# An antibody Fv against the LAS17 WH1 domain

The starting design is an antibody Fv that sits across strands and loops of the WH1 domain of LAS17, a proline-rich protein from Saccharomyces cerevisiae. Its heavy chain meets a largely polar surface, while its light chain covers a neighboring hydrophobic patch.

Target sequence: LPKASNKIIDVTVARLYIAYPDKNEWQYTGLSGALALVDDLVGNTFFLKLVDINGHRGVIWDQELYVNFEYYQDRTFFHTFEMEECFAGLLFVDINEASHFLKRVQKRERYA

Starting design: VH: QITLKESGPTLVKPTQTLTLTCTFSGFSLDTEGISESWIRQPPGKALEWLASIYGRDRKYYNPSLKSRLTVTKDTSKNQVVLTMTNMDPVDTATYYCARADGDYFDYWGQGTLVTVSS VL: DIQMTQSPSSLSTSVGDRVTITCRASQDIFSALAWYQQKPGKAPKLLIYDAKTLYSGVASRFSGSGSGTDFTFTISSLQPEDVATYFCQQGILTRFTFGQGTKLEIK

This is the structural model for those sequences.
């Protein structure tokens, strides 16, 4: 992540799930790593970015957090949100990091 | 004070549709992490989760029963409604509504026994 | 889906004894596990959530431990009023699964 154009607000570890095509059926995508909340200073918007911990692939998934983006704490370790054609879910490994990450997402304008 | 109470028929004939209403008070489904679930228990058997509903258009169903279940809400009446089609004698159970705070069910209704018989 | 296997299915022991019940998840549920007590004709009562956190108003003789896939529920000194069926329950994702239960009786 270029530091001059991106501000990292929070970082944790998560696994990415999707519910597609059936929104009732979660499937692990095989994508996991460092989950970052990023202030895109050039685009004036926020992103969730999943970064490969092994370090050679960089960002392996991202999601823009546009103004009215709804992010839900459905479970202690599992946060969900709707994408265009599916539900997405982030499975955290640490309860305190999950809680802290949620707070930062919900109040992201304050940390910009 | 948080309460939940199940209401609906106690006797249903095979093939009929069961409709149960959960009337709740003391909390809002719009609260982050709060949901309502329907859970049943056949006599002498394990609890089986049926469906969950959140304040905003998110619903989840037990996959083995999904084709028979519909859960809806009326937040102006503090009610959640379960509909289960094509009832069979094996569906005889006590049906509970329960509040989940994230991962666990902290408040339960008293339950209502639904018997499916000719 | 995630299956919860509880052991033993029934248990008979004496007042004052230590009681141990186990619950195994078919996949990693971290600490997203709850324990319930259910007496005949009554709704389940939450005892423990997050694997080991005692719910408000629950007696201190009840405890839970474990993480991942293997969990243990303990009654340190069995009391007569603890005769009940005990269930574990997982809620790691958007579905819920219960263990089949352990019926606890006093000799």
């Amino acid at each position: 992540l270029p530091k001059a154009s991106n501000k990292i607000i929070d970082v944790t570890v998560a696994r990415l799930y999707i519910a597609y095509p059936d929104k009732n059926e979660w499937q692990y995508t095989g994508l996991s790593g460092a989950l970052a909340l990023v202030d895109d200073l050039v685009g004036n918007t926020f992103f969730l970015k999943l970064v490969d911990i092994n370090g050679h692939r960089g960002v392996i998934w991202d999601q823009e957090l546009y103004v009215n983006f709804e992010y839900y704490q459905d479970r202690t370790f599992f946060h969900t949100f709707e994408m265009e054609e599916c539900f997405a879910g982030l499975l955290f490994v640490d309860i305190n990091e999950a809680s802290h990450f949620l707070k930062r997402v919900q109040k992201r304008e304050r940390y910009a | 004070q948080i309460t939940l109470k199940e209401s609906g028929p106690t006797l249903v004939k095979p093939t009929q549709t069961l409709t149960l209403t959960c009337t709740f008070s003391g909390f809002s489904l719009d609260t982050e992490g709060i949901s309502e679930s329907w859970i049943r228990q056949p006599p002498g058997k394990a609890l089986e989760w049926l469906a969950s509903i959140y304040g905003r258009d998110r619903k989840y169903y037990n996959p083995s029963l999904k084709s028979r279940l519909t859960v809806t809400k009326d937040t102006s009446k503090n009610q959640v409604v379960l509909t289960m089609t094509n009832m069979d004698p094996v569906d005889t159970a006590t049906y509970y509504c329960a509040r989940a705070d994230g991962d666990y069910f902290d408040y339960w209704g008293q339950g209502t026994l639904v018997t499916v018989s000719s | 889906d995630i299956q919860m296997t509880q052991s033993p299915s029934s248990l008979s022991t004496s007042v004052g004894d230590r009681v141990t019940i186990t619950c195994r998840a078919s996949q990693d549920i971290f600490s997203a596990l709850a324990w319930y007590q259910q007496k005949p004709g009554k709704a389940p009562k939450l005892l423990i959530y997050d694997a080991k956190t005692l719910y408000s108003g629950v007696a201190s003789r009840f405890s839970g431990s474990g993480s991942g896939t293997d969990f243990t529920f303990t009654i340190s000194s069995l009391q007569p009023e603890d005769v009940a069926t005990y269930f574990c329950q997982q809620g790691i994702l958007t579905r819920f699964t219960f263990g089949q239960g352990t019926k606890l009786e006093i000799k």

Numbering is sequential along each chain. Nothing here is assayed: all structures and effects on binding are a model's predictions. Each step is compared with the parent, the best design so far, and mutations carry forward only where stated.

## Around target Q73 and F77

Problem 1. Heavy-chain E32 touches target Q73 and hydrogen-bonds to its backbone. Light-chain R95 bonds to the target's N24 backbone and pairs with E25. Is predicted binding worse after heavy-chain E32T and light-chain R95E?

Solution. No, it is about the same. Threonine touches target Q73 without the hydrogen bond, and glutamate trades arginine's contacts for a backbone bond to target R75. The two effects could be small or could cancel.

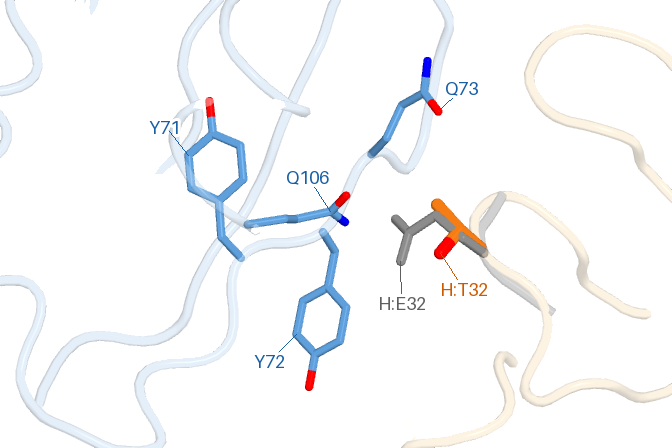
Heavy-chain E32T, with the old side chain gray, the new one orange, and target Y71, Y72, Q73 and Q106 blue. Only one of the repeated predictions is pictured each time, with dashes for its possible hydrogen bonds; only those that persist from model to model count as bonds in the text.

Problem 2. Light-chain I92 rests against target F77 and L91. Would I92L be expected to raise or lower binding?

Solution. Lower it, probably. Leucine keeps both partners. Heavy-chain Y61 and D103 each lose a hydrogen bond, but the local contacts offer no explanation.

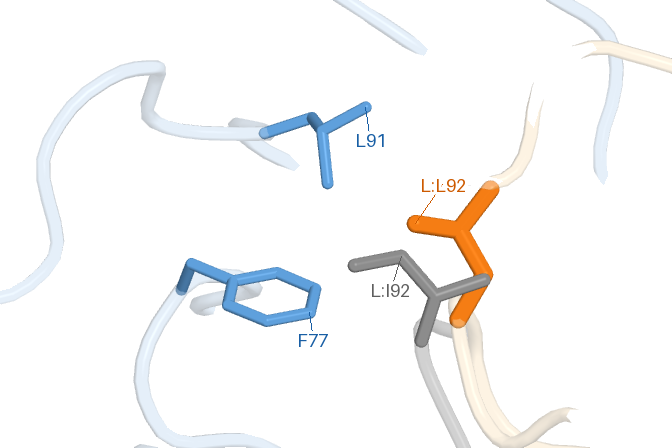
Light-chain I92L beside target F77 and L91.

Problem 3. Heavy-chain E32 bonds to target Q73, while heavy-chain R56 pairs with target E70 and touches Y72. Do E32T and R56Y make a better or a worse binder?

Solution. A better one, as modelled, and both carry forward. Threonine still touches target Q73, and tyrosine lies against target Y72 and hydrogen-bonds to D74. A ring bearing a donor plausibly suits this aromatic and acidic pair, though neither mutation is tested alone.

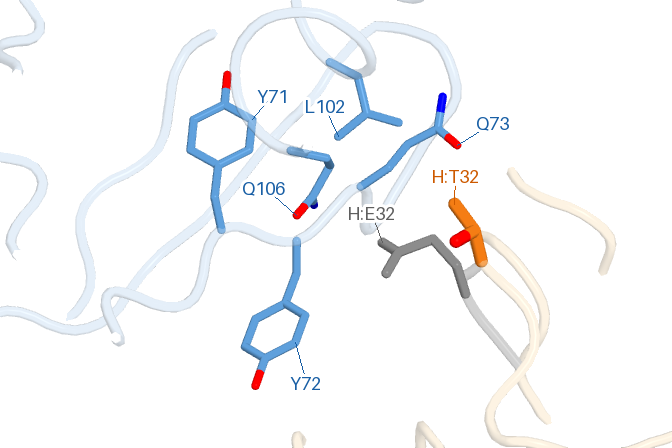
Heavy-chain E32T near target Y71, Y72 and Q73.

Problem 4. Heavy-chain G102 only grazes target D74 and R75. What is G102L likely to do to binding?

Solution. Enhance it, the model predicts, so it joins the parent. Leucine packs against target Q73 and R75, and heavy-chain T32 and G33 gain bonds to that glutamine's backbone. The side chain probably fills space that glycine leaves empty.

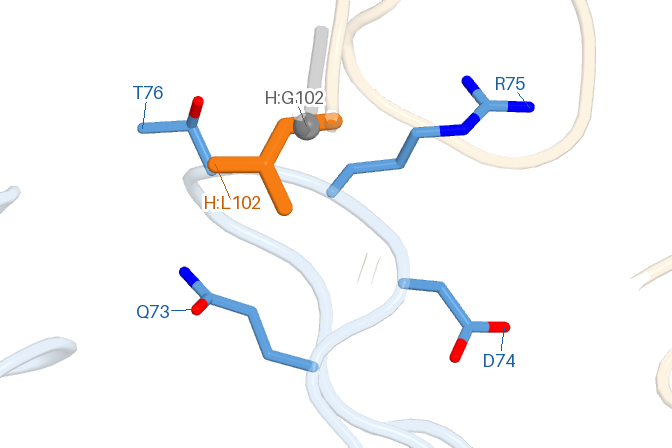
Heavy-chain G102L beside target Q73, D74, R75 and T76.

## CDR-H2 and CDR-L3

Problem 5. Heavy-chain Y56 contacts target Y72 and D74, and heavy-chain Y61 touches target N24. After Y56W and Y61S, how well does the design bind?

Solution. About as well as the parent, by prediction. Tryptophan, another ring with a donor, preserves the packing and the bond to target D74. Serine makes no lasting contact, which suggests that the packing against target N24 is dispensable.

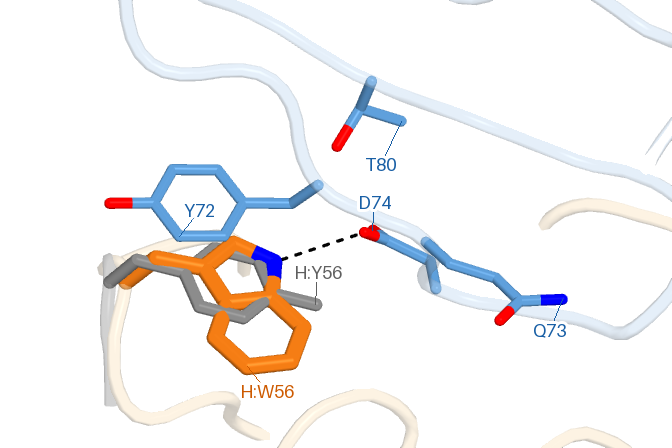
Heavy-chain Y56W near target Y72, Q73, D74 and T80.

Problem 6. Heavy-chain Y56 touches target Y72 and bonds to D74, while light-chain L93 nestles against target Y17, F78 and L91. Is predicted binding up, down or flat after Y56L and L93V?

Solution. Down. Valine retains the old partners, whereas heavy-chain L56 keeps target Y72 but loses D74. Losing the ring and its hydrogen bond is the likelier cause, though the paired mutations leave this uncertain.

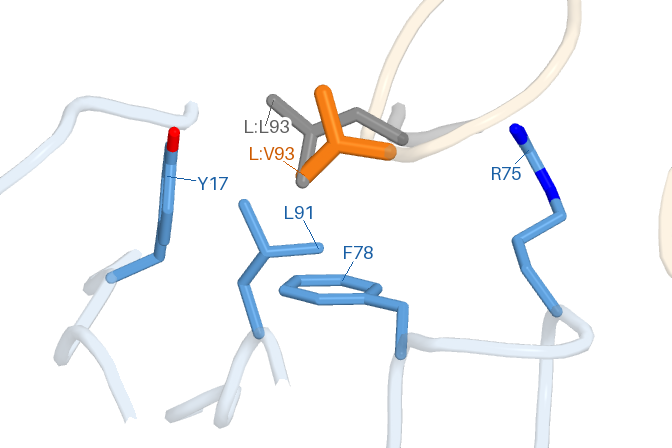
Light-chain L93V among target Y17, R75, F78 and L91.

Problem 7. Light-chain T94 sits against target W26 and F78. Is the design a worse binder after T94M?

Solution. Yes, it is predicted to bind worse. Methionine adds contacts with target D74 and R75, but heavy-chain T32, G33 and Y54 lose hydrogen bonds. The longer side chain may disturb the fit nearby.

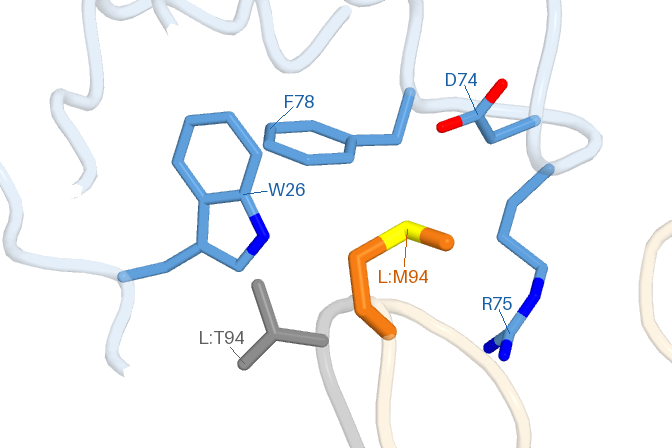
Light-chain T94M among target W26, D74, R75 and F78.

Problem 8. In the current parent, light-chain I92 merely brushes target R75, F77, F78 and L91. Would I92L be expected to raise or lower binding here?

Solution. Neither; binding would likely be unchanged. Leucine settles against target F77 and L91 to no evident benefit. Its probable cost in step 2 may depend on the surrounding residues.

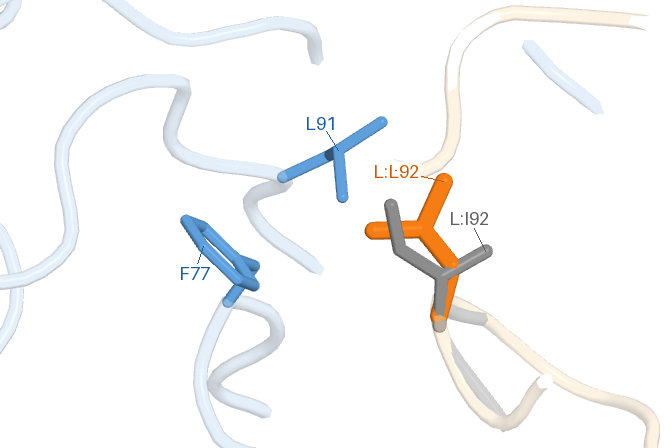
Light-chain I92L with target F77 and L91.

## Around target D74 and the aromatic patch

Problem 9. Heavy-chain Y54 touches target D74 and bonds to its backbone and to R75. Light-chain F30 lies on target F77 and V93. Do Y54F and F30L make a better or a worse binder?

Solution. A slightly better one in the model, and both enter the parent. Phenylalanine keeps target D74 without the hydrogen bonds, and leucine keeps only target F77. Heavy-chain R58 regains a salt bridge to target D74, which may compensate, but neither mutation can be credited alone.

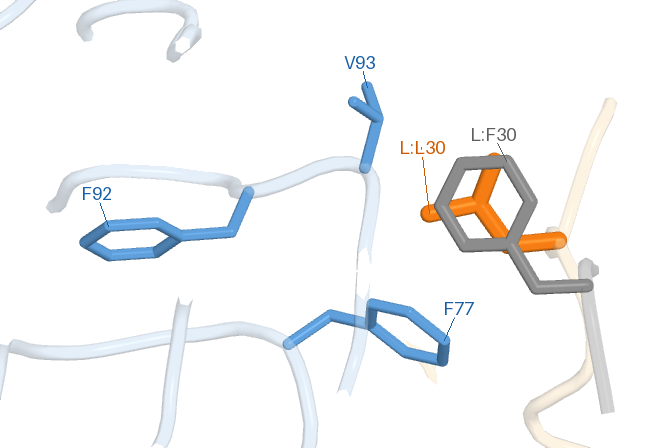
Light-chain F30L near target F77, F92 and V93.

Problem 10. Heavy-chain Y56 engages target Y72 and D74, and light-chain R95 engages target N24 and E25. What are Y56V and R95L likely to do to binding?

Solution. Diminish it, by prediction. Valine touches only target Y72, and leucine scarcely reaches target N24. Neither side chain can form hydrogen bonds or salt bridges, so both may contribute.

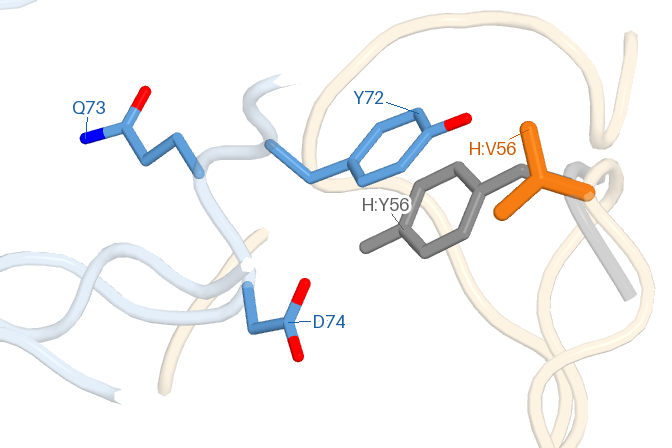
Heavy-chain Y56V near target Y72, Q73 and D74.

Problem 11. Light-chain I92 touches target F77 and L91, while light-chain L93 touches target Y17 and F78. After I92F and L93V, how well is the design expected to bind?

Solution. Probably about as well as before. Both positions keep their partners, and valine also reaches target L91. This patch seems to accept several hydrophobic shapes.

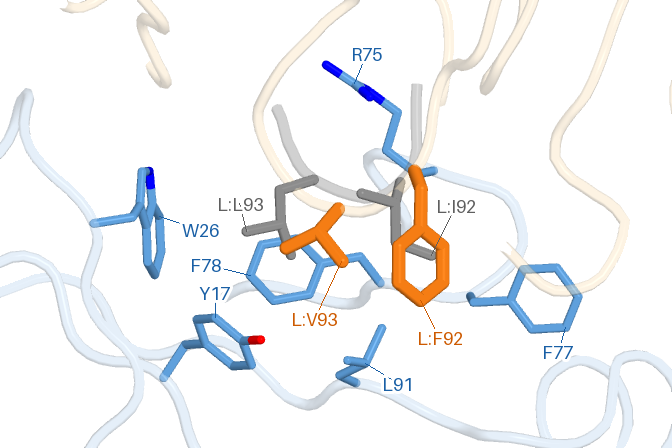
Light-chain I92F and L93V among target Y17, F77, F78 and L91.

Problem 12. Light-chain T94 contacts target W26 and F78, hydrogen-bonding to the former and, through its backbone, to target R75. Is predicted binding up, down or flat after T94F?

Solution. Slightly down. Phenylalanine packs against target Y17, W26 and F78 but loses both bonds. As with methionine, extra bulk appears a poor trade for threonine's compact, polar fit.

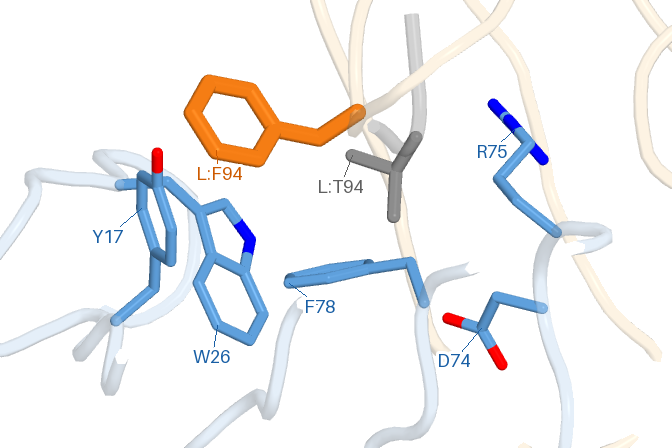
Light-chain T94F among target Y17, W26, R75 and F78.

Problem 13. Light-chain I92 leans on target F77 and L91. Is the design a worse binder after I92V?

Solution. No, computed binding is about the same. The shorter valine only skims target R75, F78 and L91, suggesting that close packing here contributes little.

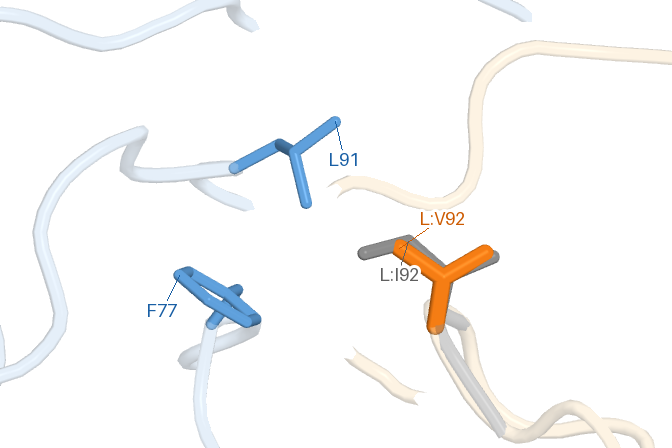
Light-chain I92V beside target F77 and L91.

Problem 14. Light-chain L30 touches target F77. Would L30M be expected to raise or lower binding?

Solution. Neither, most likely. Methionine extends across target F77, L91, F92 and V93. The cost of ordering a flexible side chain may offset its wider reach.

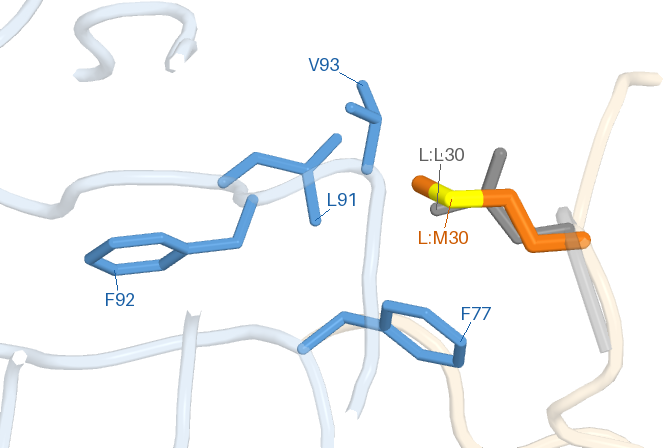
Light-chain L30M among target F77, L91, F92 and V93.

## The loops around target R75

Problem 15. Heavy-chain L102 covers target Q73, R75 and T76, while light-chain R95 holds target N24 and E25. Do L102G and R95E make a better or a worse binder?

Solution. A worse one, as modelled. Glycine hardly reaches the target, and glutamate has no stable contact. Undoing step 4 probably matters, and placing a negative charge near target E25 may add to the loss.

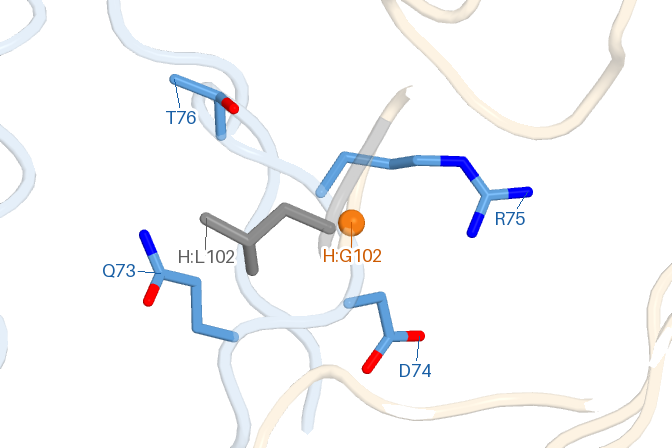
Heavy-chain L102G beside target Q73, D74, R75 and T76.

Problem 16. Heavy-chain Y56 meets target Y72 and D74, and light-chain L93 meets target Y17 and F78. What are Y56K and L93G likely to do to binding?

Solution. Diminish it greatly, the model predicts. Lysine touches target Y72 but misses D74 despite its positive charge. Glycine keeps only the backbone bond to target R75. Weakening two separate patches at once may explain the size of the drop.

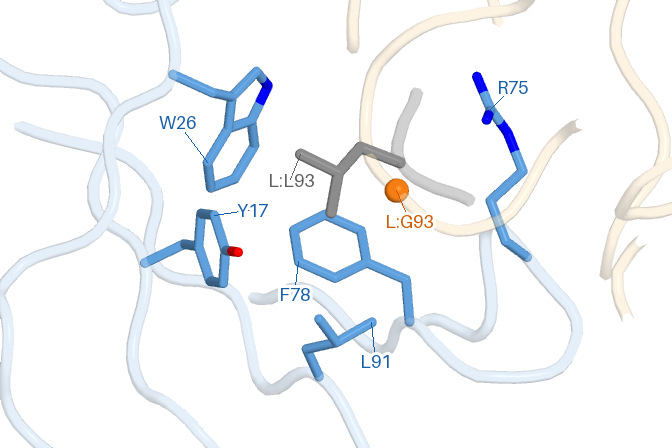
Light-chain L93G among target Y17, R75, F78 and L91.

Problem 17. Heavy-chain D103 rests on target T76 and bonds to its backbone and side chain. After D103E, how well does the design bind?

Solution. About as well as the parent, by prediction. Glutamate keeps both hydrogen bonds, so the carboxylate seems able to serve at either length.

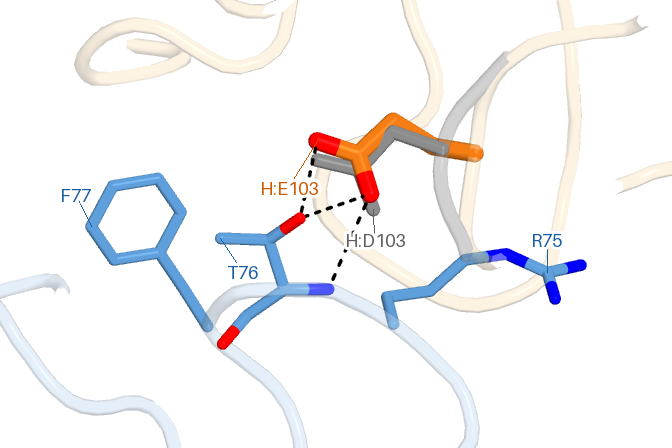
Heavy-chain D103E near target R75, T76 and F77.

## The whole interface

The best design is the one from step 9, carrying heavy-chain E32T, Y54F, R56Y and G102L with light-chain F30L. It is predicted to bind far better than the start.

Final design: VH: QITLKESGPTLVKPTQTLTLTCTFSGFSLDTTGISESWIRQPPGKALEWLASIFGYDRKYYNPSLKSRLTVTKDTSKNQVVLTMTNMDPVDTATYYCARADLDYFDYWGQGTLVTVSS VL: DIQMTQSPSSLSTSVGDRVTITCRASQDILSALAWYQQKPGKAPKLLIYDAKTLYSGVASRFSGSGSGTDFTFTISSLQPEDVATYFCQQGILTRFTFGQGTKLEIK

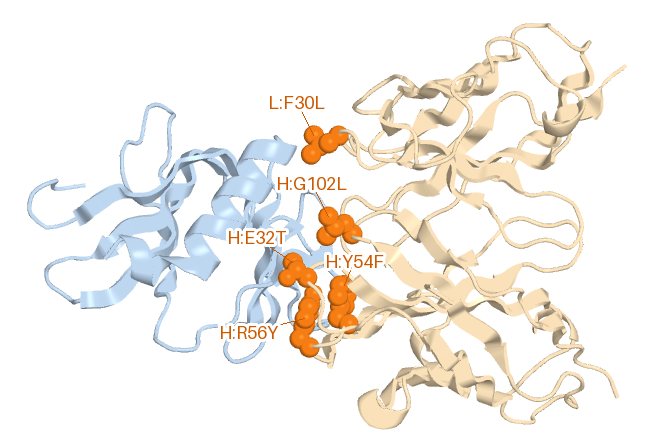
The final complex, with the target pale blue, the binder pale orange, and side chains that differ from the start as orange spheres.

On the heavy chain, the predictions favor leucine over glycine at position 102, against target Q73, R75 and T76; this is the one gain traced to a single mutation. They also favor an aromatic hydrogen-bond donor at heavy-chain 56, spanning target Y72 and D74, although that evidence comes from paired mutations. Either acidic residue at heavy-chain 103 suits target T76.

On the light chain, they favor a compact threonine at 94 beside target W26, and leucine or valine at 93 against target Y17 and F78. Arginine at light-chain 95 complements target E25, though its own contribution is unresolved. Light-chain 30 and 92 generally tolerate different hydrophobic side chains.

The predictions discourage bulk at light-chain 94, aliphatic residues or lysine at heavy-chain 56, and glycine at heavy-chain 102 or light-chain 93. Touching more target residues does not by itself improve modelled binding.